# Mutational analysis of a minibinder against Gll3466

The target was the Gll3466 protein from the Terrabacteria group.

Target sequence: MASPDENKAVVRRFYEEAYNQKREAVLDEIISPDYLDKGHNPPGQGIEGARQDLKGILAAFEPVHFAIEQLIAEGDTVAVRWTGSGVQVGEFGGMPATGQPVEFSGMSFYRLADGKLVETRNAVNL

Starting binder sequence: MTKKEIIKEIFLKVYKKYKDNIKNGEDIKKVLEEFMKKALAYNSGPEFKKEAHQIMIKAGFFLRFQ

A model of the two together, with the target as the first chain:
Amino acid sequence: MASPDENKAVVRRFYEEAYNQKREAVLDEIISPDYLDKGHNPPGQGIEGARQDLKGILAAFEPVHFAIEQLIAEGDTVAVRWTGSGVQVGEFGGMPATGQPVEFSGMSFYRLADGKLVETRNAVNL
Amino acid sequence: MTKKEIIKEIFLKVYKKYKDNIKNGEDIKKVLEEFMKKALAYNSGPEFKKEAHQIMIKAGFFLRFQ
């Protein structure tokens, strides 16, 4: 069973390596085949779901950067308070690029099993 | 109310109407389109429109990752 510190390290790789450094291949290492991004729309499933989410964000925003503001872990769960910033250069949510800078923020809960992400839930600030 | 507060209220009214029926990117597009339509019907001035677009981007992110 991975420790909370080991689980935190996996989640850091998700932000820093997959998103900030645009290393898509990292998803094959850290995302469970059973992964479920639980939200009201549309839920992402498996490594392919995570890959499509990453690709969507990277296509819509350039530059883009996600900062971990706070990261805590207990048991099999990691919680992150994050901020993001970027410039909308592509279509997002069906809406055309604005070319404008934008900031995001939110909180995410990750559950891990065997050192891999198996579940995510998000609360994004409006 | 500020421009931001007015625009967020417009979005939240549209969101509340559809939130149980948002299942995919096409549904997200519909919500954002109705939001922008209502926002611009309220005020189509250039500064208000600029703010509405900023909130639209955040709303798209909000809808995608909830």

Nothing here was measured; all structures and outcomes were computed predictions.

## Round 1: p.Phe61Leu

The binder bearing p.Phe61Leu was predicted to bind about as well as the template (the best design so far, initially the starting sequence) and was not retained. In binder helix 3, Phe61 had contacted target Ile57, Phe66, Trp82, Phe92, Phe104 and Val124. The smaller leucine kept only Phe92 and Phe104, a loss not reflected in the outcome.

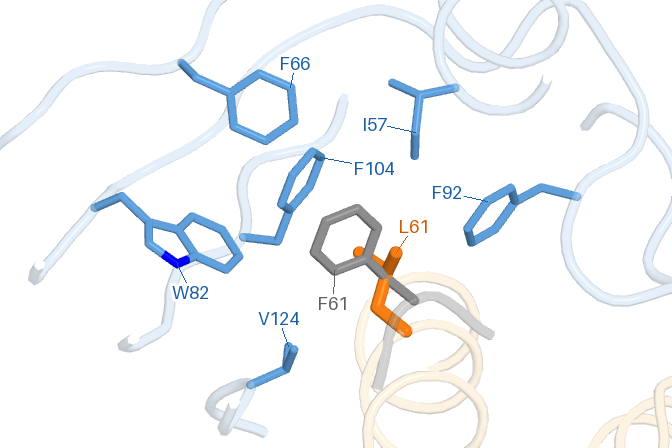
p.Phe61Leu (old side chain gray, new orange) with target Ile57, Phe66, Trp82, Phe92, Phe104 and Val124 (blue). Only one of the repeated predictions is pictured each time, with dashes for its possible hydrogen bonds; the discussion ignores those that don't recur across predictions.

## Round 2: p.Leu12Ile, p.Gln54Lys, p.Gly60Glu

For this binder, p.Leu12Ile, p.Gln54Lys and p.Gly60Glu were together predicted to be binding-neutral, and the template stood. Binder position 12 (helix 1) lost target Leu126, and position 54 (helix 3) lost hydrogen bonds to target Gln100 and Pro101. The new Glu60 met target Phe92 and hydrogen-bonded to the Gly93 backbone, possibly compensating.

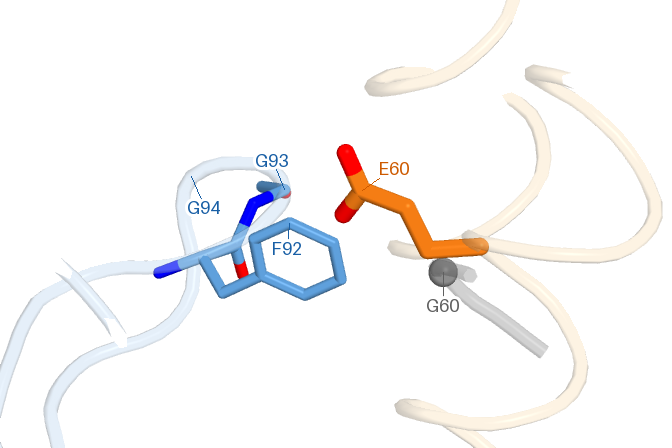
p.Gly60Glu with target Phe92, Gly93 and Gly94.

## Round 3: p.Ile55Tyr, p.Leu63Met

Swapped into the template, p.Ile55Tyr and p.Leu63Met greatly boosted predicted binding and were carried forward. In binder helix 3, Tyr55 only grazed target Leu126, while Met63 lost leucine's backbone hydrogen bond to target Asn41. Binder Glu33, Gln54 and Lys58 gained packing against target Met95, Gln100 and Leu126, respectively, suggesting an indirect benefit.

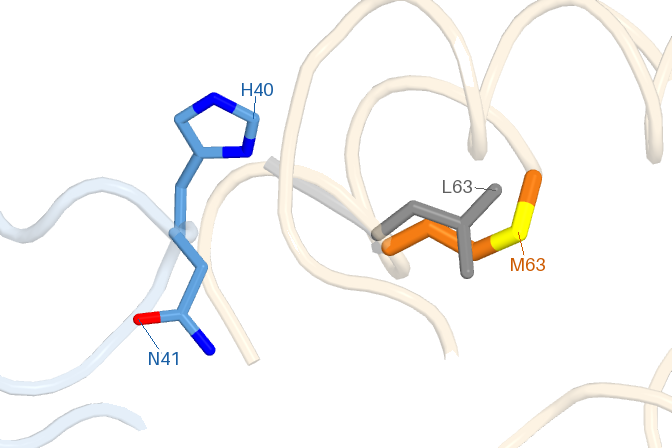
p.Leu63Met with target His40 and Asn41.

## Round 4: p.Met63Leu

The binder bearing the reversion p.Met63Leu was predicted to bind far worse than the template and was discarded. The backbone bond to target Asn41 returned, but binder Gln54 lost its hydrogen bond and packing with target Gln100. Methionine therefore mattered in this background, perhaps through the seating of helix 3.

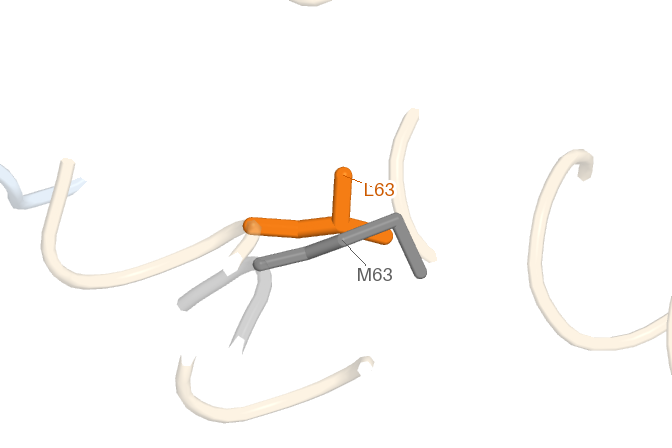
p.Met63Leu, with no target residue near enough to be drawn.

## Round 5: p.Lys29Asn

For this binder, p.Lys29Asn severely hindered predicted binding and was not kept. In binder helix 2, asparagine preserved lysine's packing against target Gly94 and added a hydrogen bond to its backbone. However, binder Glu33 lost target Met95 and binder Gln54 lost target Gln100, which may have outweighed that gain.

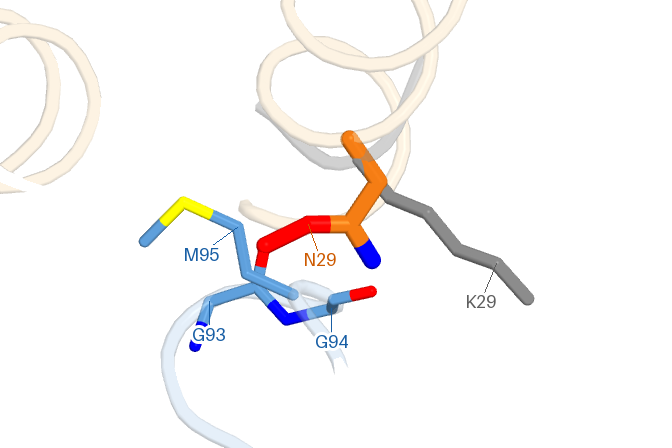
p.Lys29Asn with target Gly93, Gly94 and Met95.

## Round 6: p.Arg64His

Introduced into the template, p.Arg64His strongly impaired modelled binding and was rejected. Arg64, in binder helix 3, had formed a salt bridge with target Asp53. Histidine instead contacted target His40, Asn41 and Phe92; being shorter and mostly uncharged, it probably could not replace the ion pair.

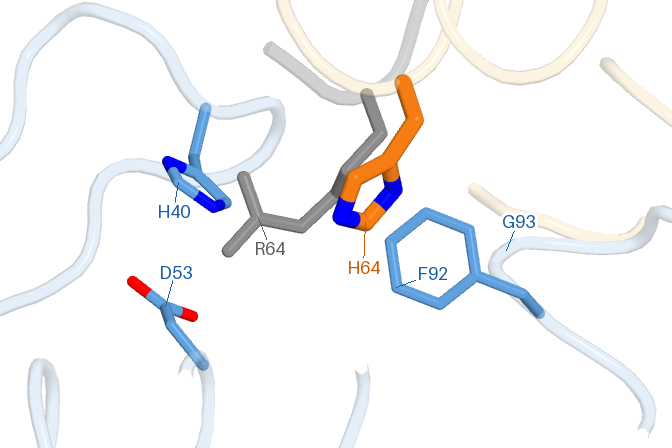
p.Arg64His with target His40, Asp53, Phe92 and Gly93.

## Round 7: p.Phe11Leu, p.Phe62Arg, p.Phe65His

The binder bearing p.Phe11Leu, p.Phe62Arg and p.Phe65His was predicted to bind far worse and was dropped. Binder Phe11 had packed against target Leu126, binder Phe62 against target Val124 and Leu126, and binder Phe65 against target Asp53 and Ile57. The variant could not be placed reliably, plausibly because it had lost so much hydrophobic surface.

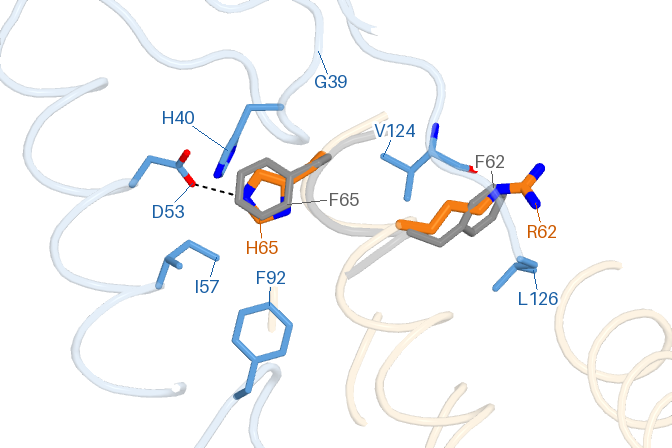
p.Phe65His and p.Phe62Arg with target residues including Asp53, Ile57, Val124 and Leu126.

## Round 8: p.Lys23Arg, p.Gly25Ser, p.Met56Phe

Together, p.Lys23Arg, p.Gly25Ser and p.Met56Phe greatly hindered computed binding and were not adopted. Binder positions 23 (loop) and 25 (helix 2) made marginal contact at most. In helix 3, Phe56 kept target Met95 and added Gly93, but binder Leu32 and Glu33 both lost Met95. The rigid ring may have crowded this site, although it was not tested alone.

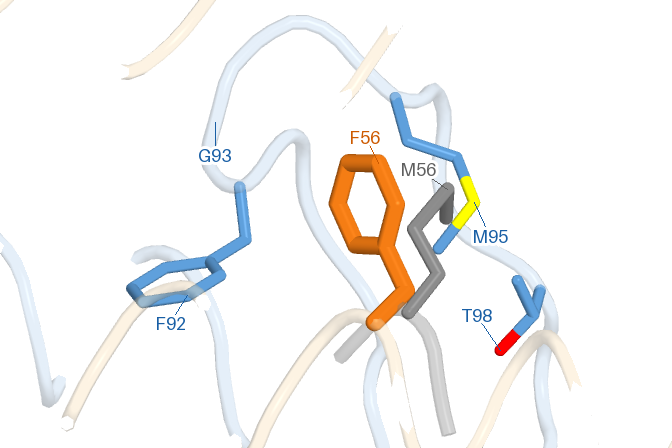
p.Met56Phe with target Phe92, Gly93, Met95 and Thr98.

## Round 9: p.Lys23Asn, p.Tyr55Lys, p.Gln66Asp

Swapped into the template, p.Lys23Asn, p.Tyr55Lys and p.Gln66Asp sharply impaired predicted binding and were discarded. Binder Lys23 and Tyr55 had brushed target Asn41 and Leu126, respectively, and the binder's terminal Gln66 had hydrogen-bonded to the target Val124 backbone. No dependable binding geometry emerged, leaving the cause unresolved.

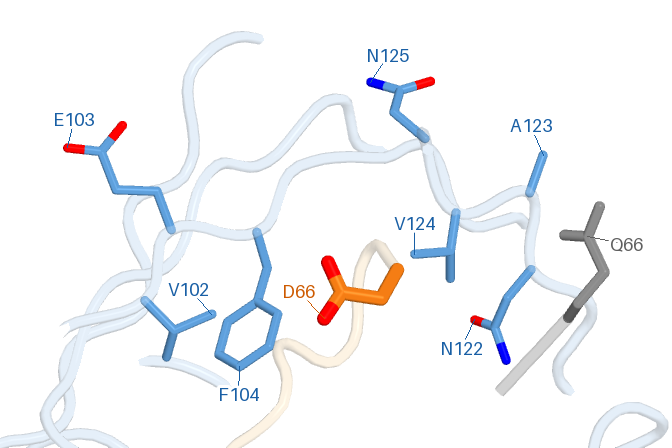
p.Gln66Asp, superimposed on the earlier design's pose, with target residues including Phe104, Asn122 and Val124.

## Round 10: p.Tyr18Asn, p.Gly60Ala, p.Met63Leu

The binder bearing p.Tyr18Asn, p.Gly60Ala and p.Met63Leu was predicted to bind better and became the template. Binder position 18 (helix 1) made no stable contact before or after. The new Ala60 packed against target Phe92, which glycine had only grazed, and Leu63 regained its backbone bond to target Asn41.

Alanine may have filled a small gap and stabilized helix 3, but its contribution was not isolated. Because p.Met63Leu alone had been harmful in round 4, its effect apparently depended on, or was outweighed by, the accompanying mutations.

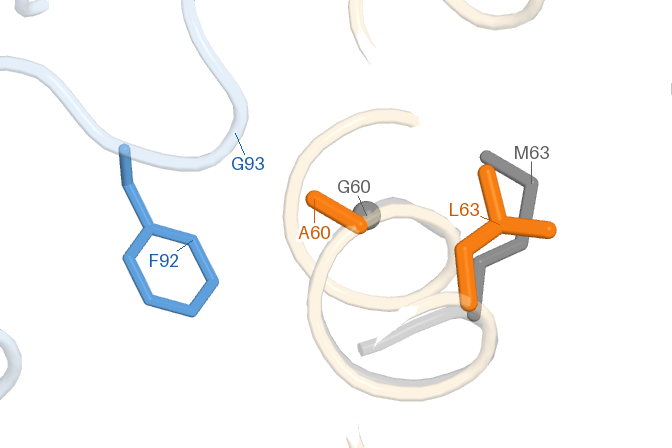
p.Met63Leu and p.Gly60Ala with target Phe92 and Gly93.

## Round 11: p.Phe11Arg, p.Leu32Ala

For this binder, p.Phe11Arg with p.Leu32Ala severely hindered predicted binding, and neither was kept. Binder Phe11 had rested against target Leu126, and binder Leu32 (helix 2) against target Gly93 and Met95. The variant's placement was uncertain; adding charge at one nonpolar contact and shortening another probably removed useful packing.

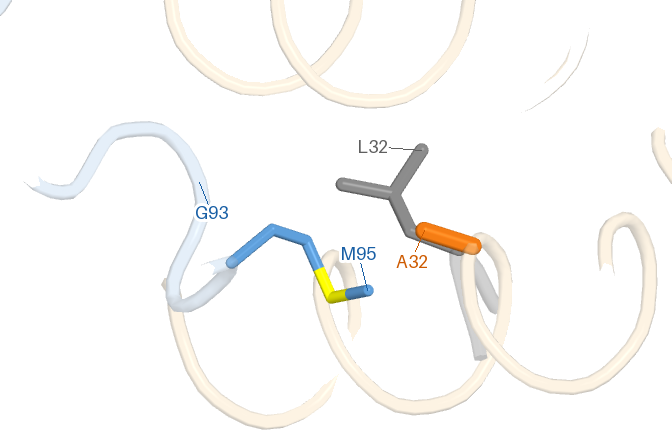
p.Leu32Ala, superimposed on the earlier design's pose, with target Gly93 and Met95.

## Round 12: p.Tyr15Leu, p.Glu33Met, p.Arg64His

Placed in the template, p.Tyr15Leu, p.Glu33Met and p.Arg64His greatly impaired modelled binding and were rejected. Binder position 15 still lacked stable contacts, and position 33 still met target Met95. In this template, Arg64 had formed salt bridges with target Asp37 and Asp53, hydrogen-bonded to His40 and Asn41, and packed against Asn41, Pro42 and Pro43. Histidine exchanged that network for packing against target Phe92, the likeliest source of the decline.

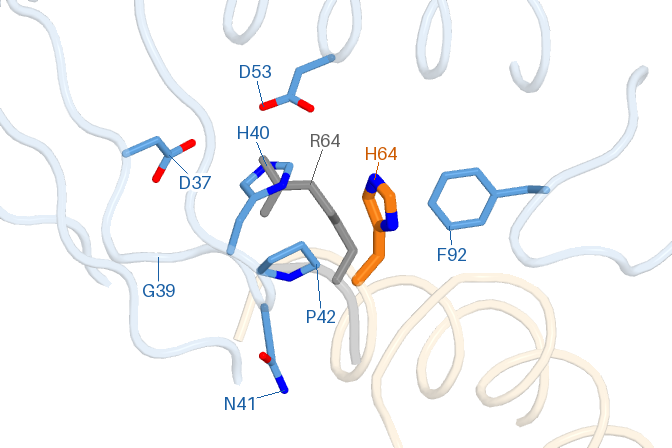
p.Arg64His with target residues including Asp37, His40, Asn41, Asp53 and Phe92.

## Round 13: p.Ile28Met, p.His53Tyr, p.Phe65Leu

The binder bearing p.Ile28Met, p.His53Tyr and p.Phe65Leu was predicted to bind worse than the template, which stood. Binder positions 28 and 53 kept their respective target partners, Asn41 and Thr98. Position 65 traded packing against target Asp53 and a backbone bond to Asn122 for packing against His40, Asn122 and Val124. Binder Ile57 and Phe61 also lost aromatic partners, although similar losses at position 61 had been tolerated in round 1.

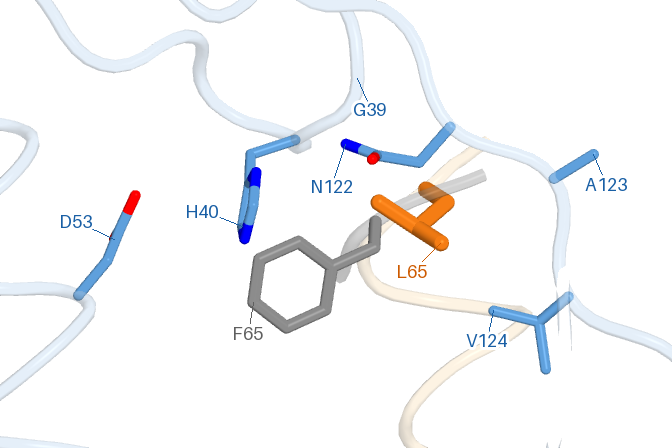
p.Phe65Leu with target residues including His40, Asp53, Asn122 and Val124.

## Round 14: p.Gln54Thr, p.Leu63Val, p.Arg64Asn

In combination, p.Gln54Thr, p.Leu63Val and p.Arg64Asn hindered computed binding and were not retained. Binder position 54 remained in glancing contact with target Pro101, and position 63 lost its hydrogen bond to target Asn41. The short, neutral Asn64 kept only a backbone bond to that same residue, so the missing salt bridges probably contributed.

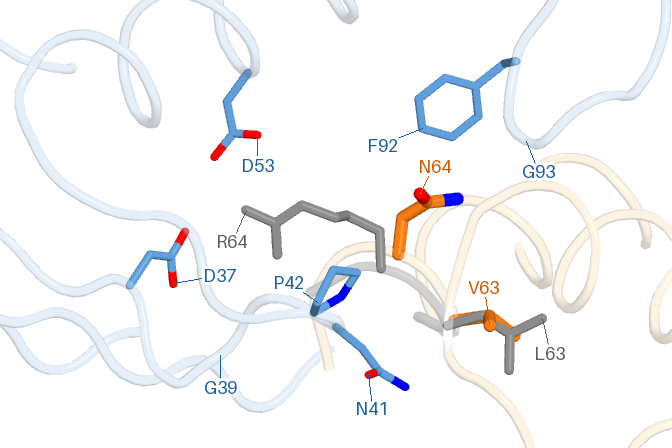
p.Arg64Asn and p.Leu63Val with target residues including Asp37, Asn41, Pro42 and Asp53.

## Round 15: p.Phe11Met, p.Arg64Asn, p.Phe65Arg

Swapped into the template, p.Phe11Met, p.Arg64Asn and p.Phe65Arg strongly impaired predicted binding and were dropped. Binder Met11 scarcely reached target Leu126, and binder Asn64 lost the arginine network. The new Arg65 formed a salt bridge with target Asp53 and hydrogen-bonded to His40, yet relocating the charge did not rescue this combination.

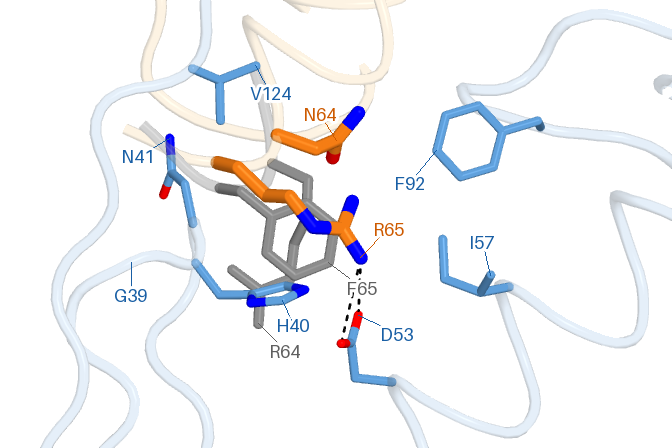
p.Arg64Asn and p.Phe65Arg with target residues including His40, Asn41, Asp53 and Val124.

## Round 16: p.His53Leu

For this binder, p.His53Leu helped predicted binding and was carried forward. In binder helix 3, histidine had packed against target Thr98, whereas leucine lay against target Gln100. A better fit there, or leucine's greater helix propensity, may have accounted for the gain.

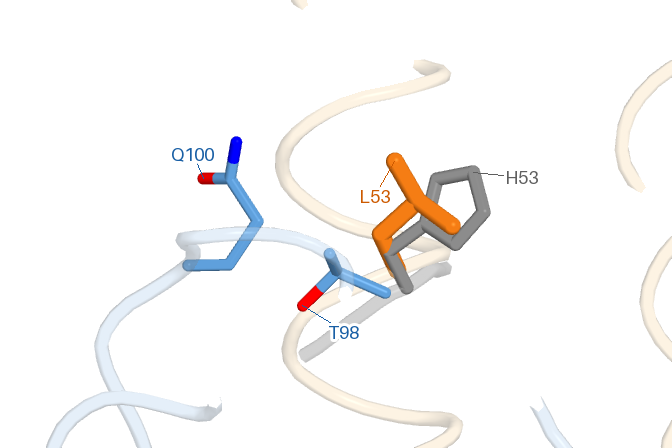
p.His53Leu with target Thr98 and Gln100.

## Final design: p.Tyr18Asn, p.His53Leu, p.Ile55Tyr, p.Gly60Ala

The round 16 design was the best overall. It was predicted to bind far better than the starting binder, with a confidently modelled interface.

Final binder sequence: MTKKEIIKEIFLKVYKKNKDNIKNGEDIKKVLEEFMKKALAYNSGPEFKKEALQYMIKAAFFLRFQ

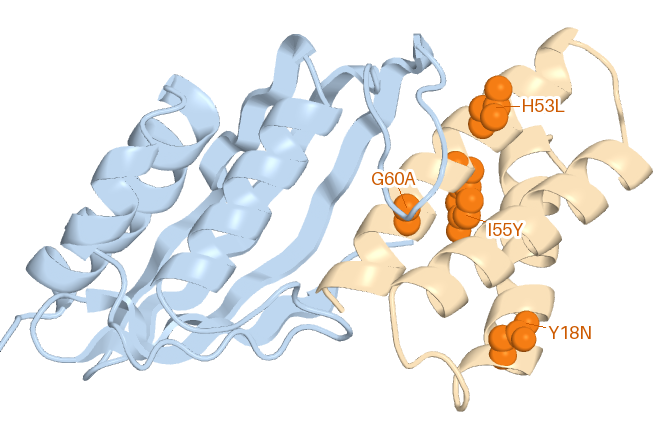
The final complex, with the target pale blue, the binder pale orange and side chains differing from the start as orange spheres.

The predictions favored an interface carried by binder helix 3. Arginine at position 64 paired with target Asp37 and Asp53, and every variant replacing it fared worse. Binder Ile57 and Phe61 covered the hydrophobic surface around target Phe104, with leucine tolerated at 61. Leucine was preferred to histidine at binder position 53, while Tyr55 and the small Ala60 were favored only as parts of combinations.

Around this core, the predictions favored aromatic binder residues at 11, 62 and 65, with Phe11 and Phe62 against target Leu126, and aliphatic Leu32 and Met56 against target Met95. They disfavored asparagine in place of binder Lys29, as well as combinations that put charge at those aromatic positions or shortened Leu32. An added hydrogen bond or salt bridge did not ensure better predicted binding when established contacts were lost elsewhere.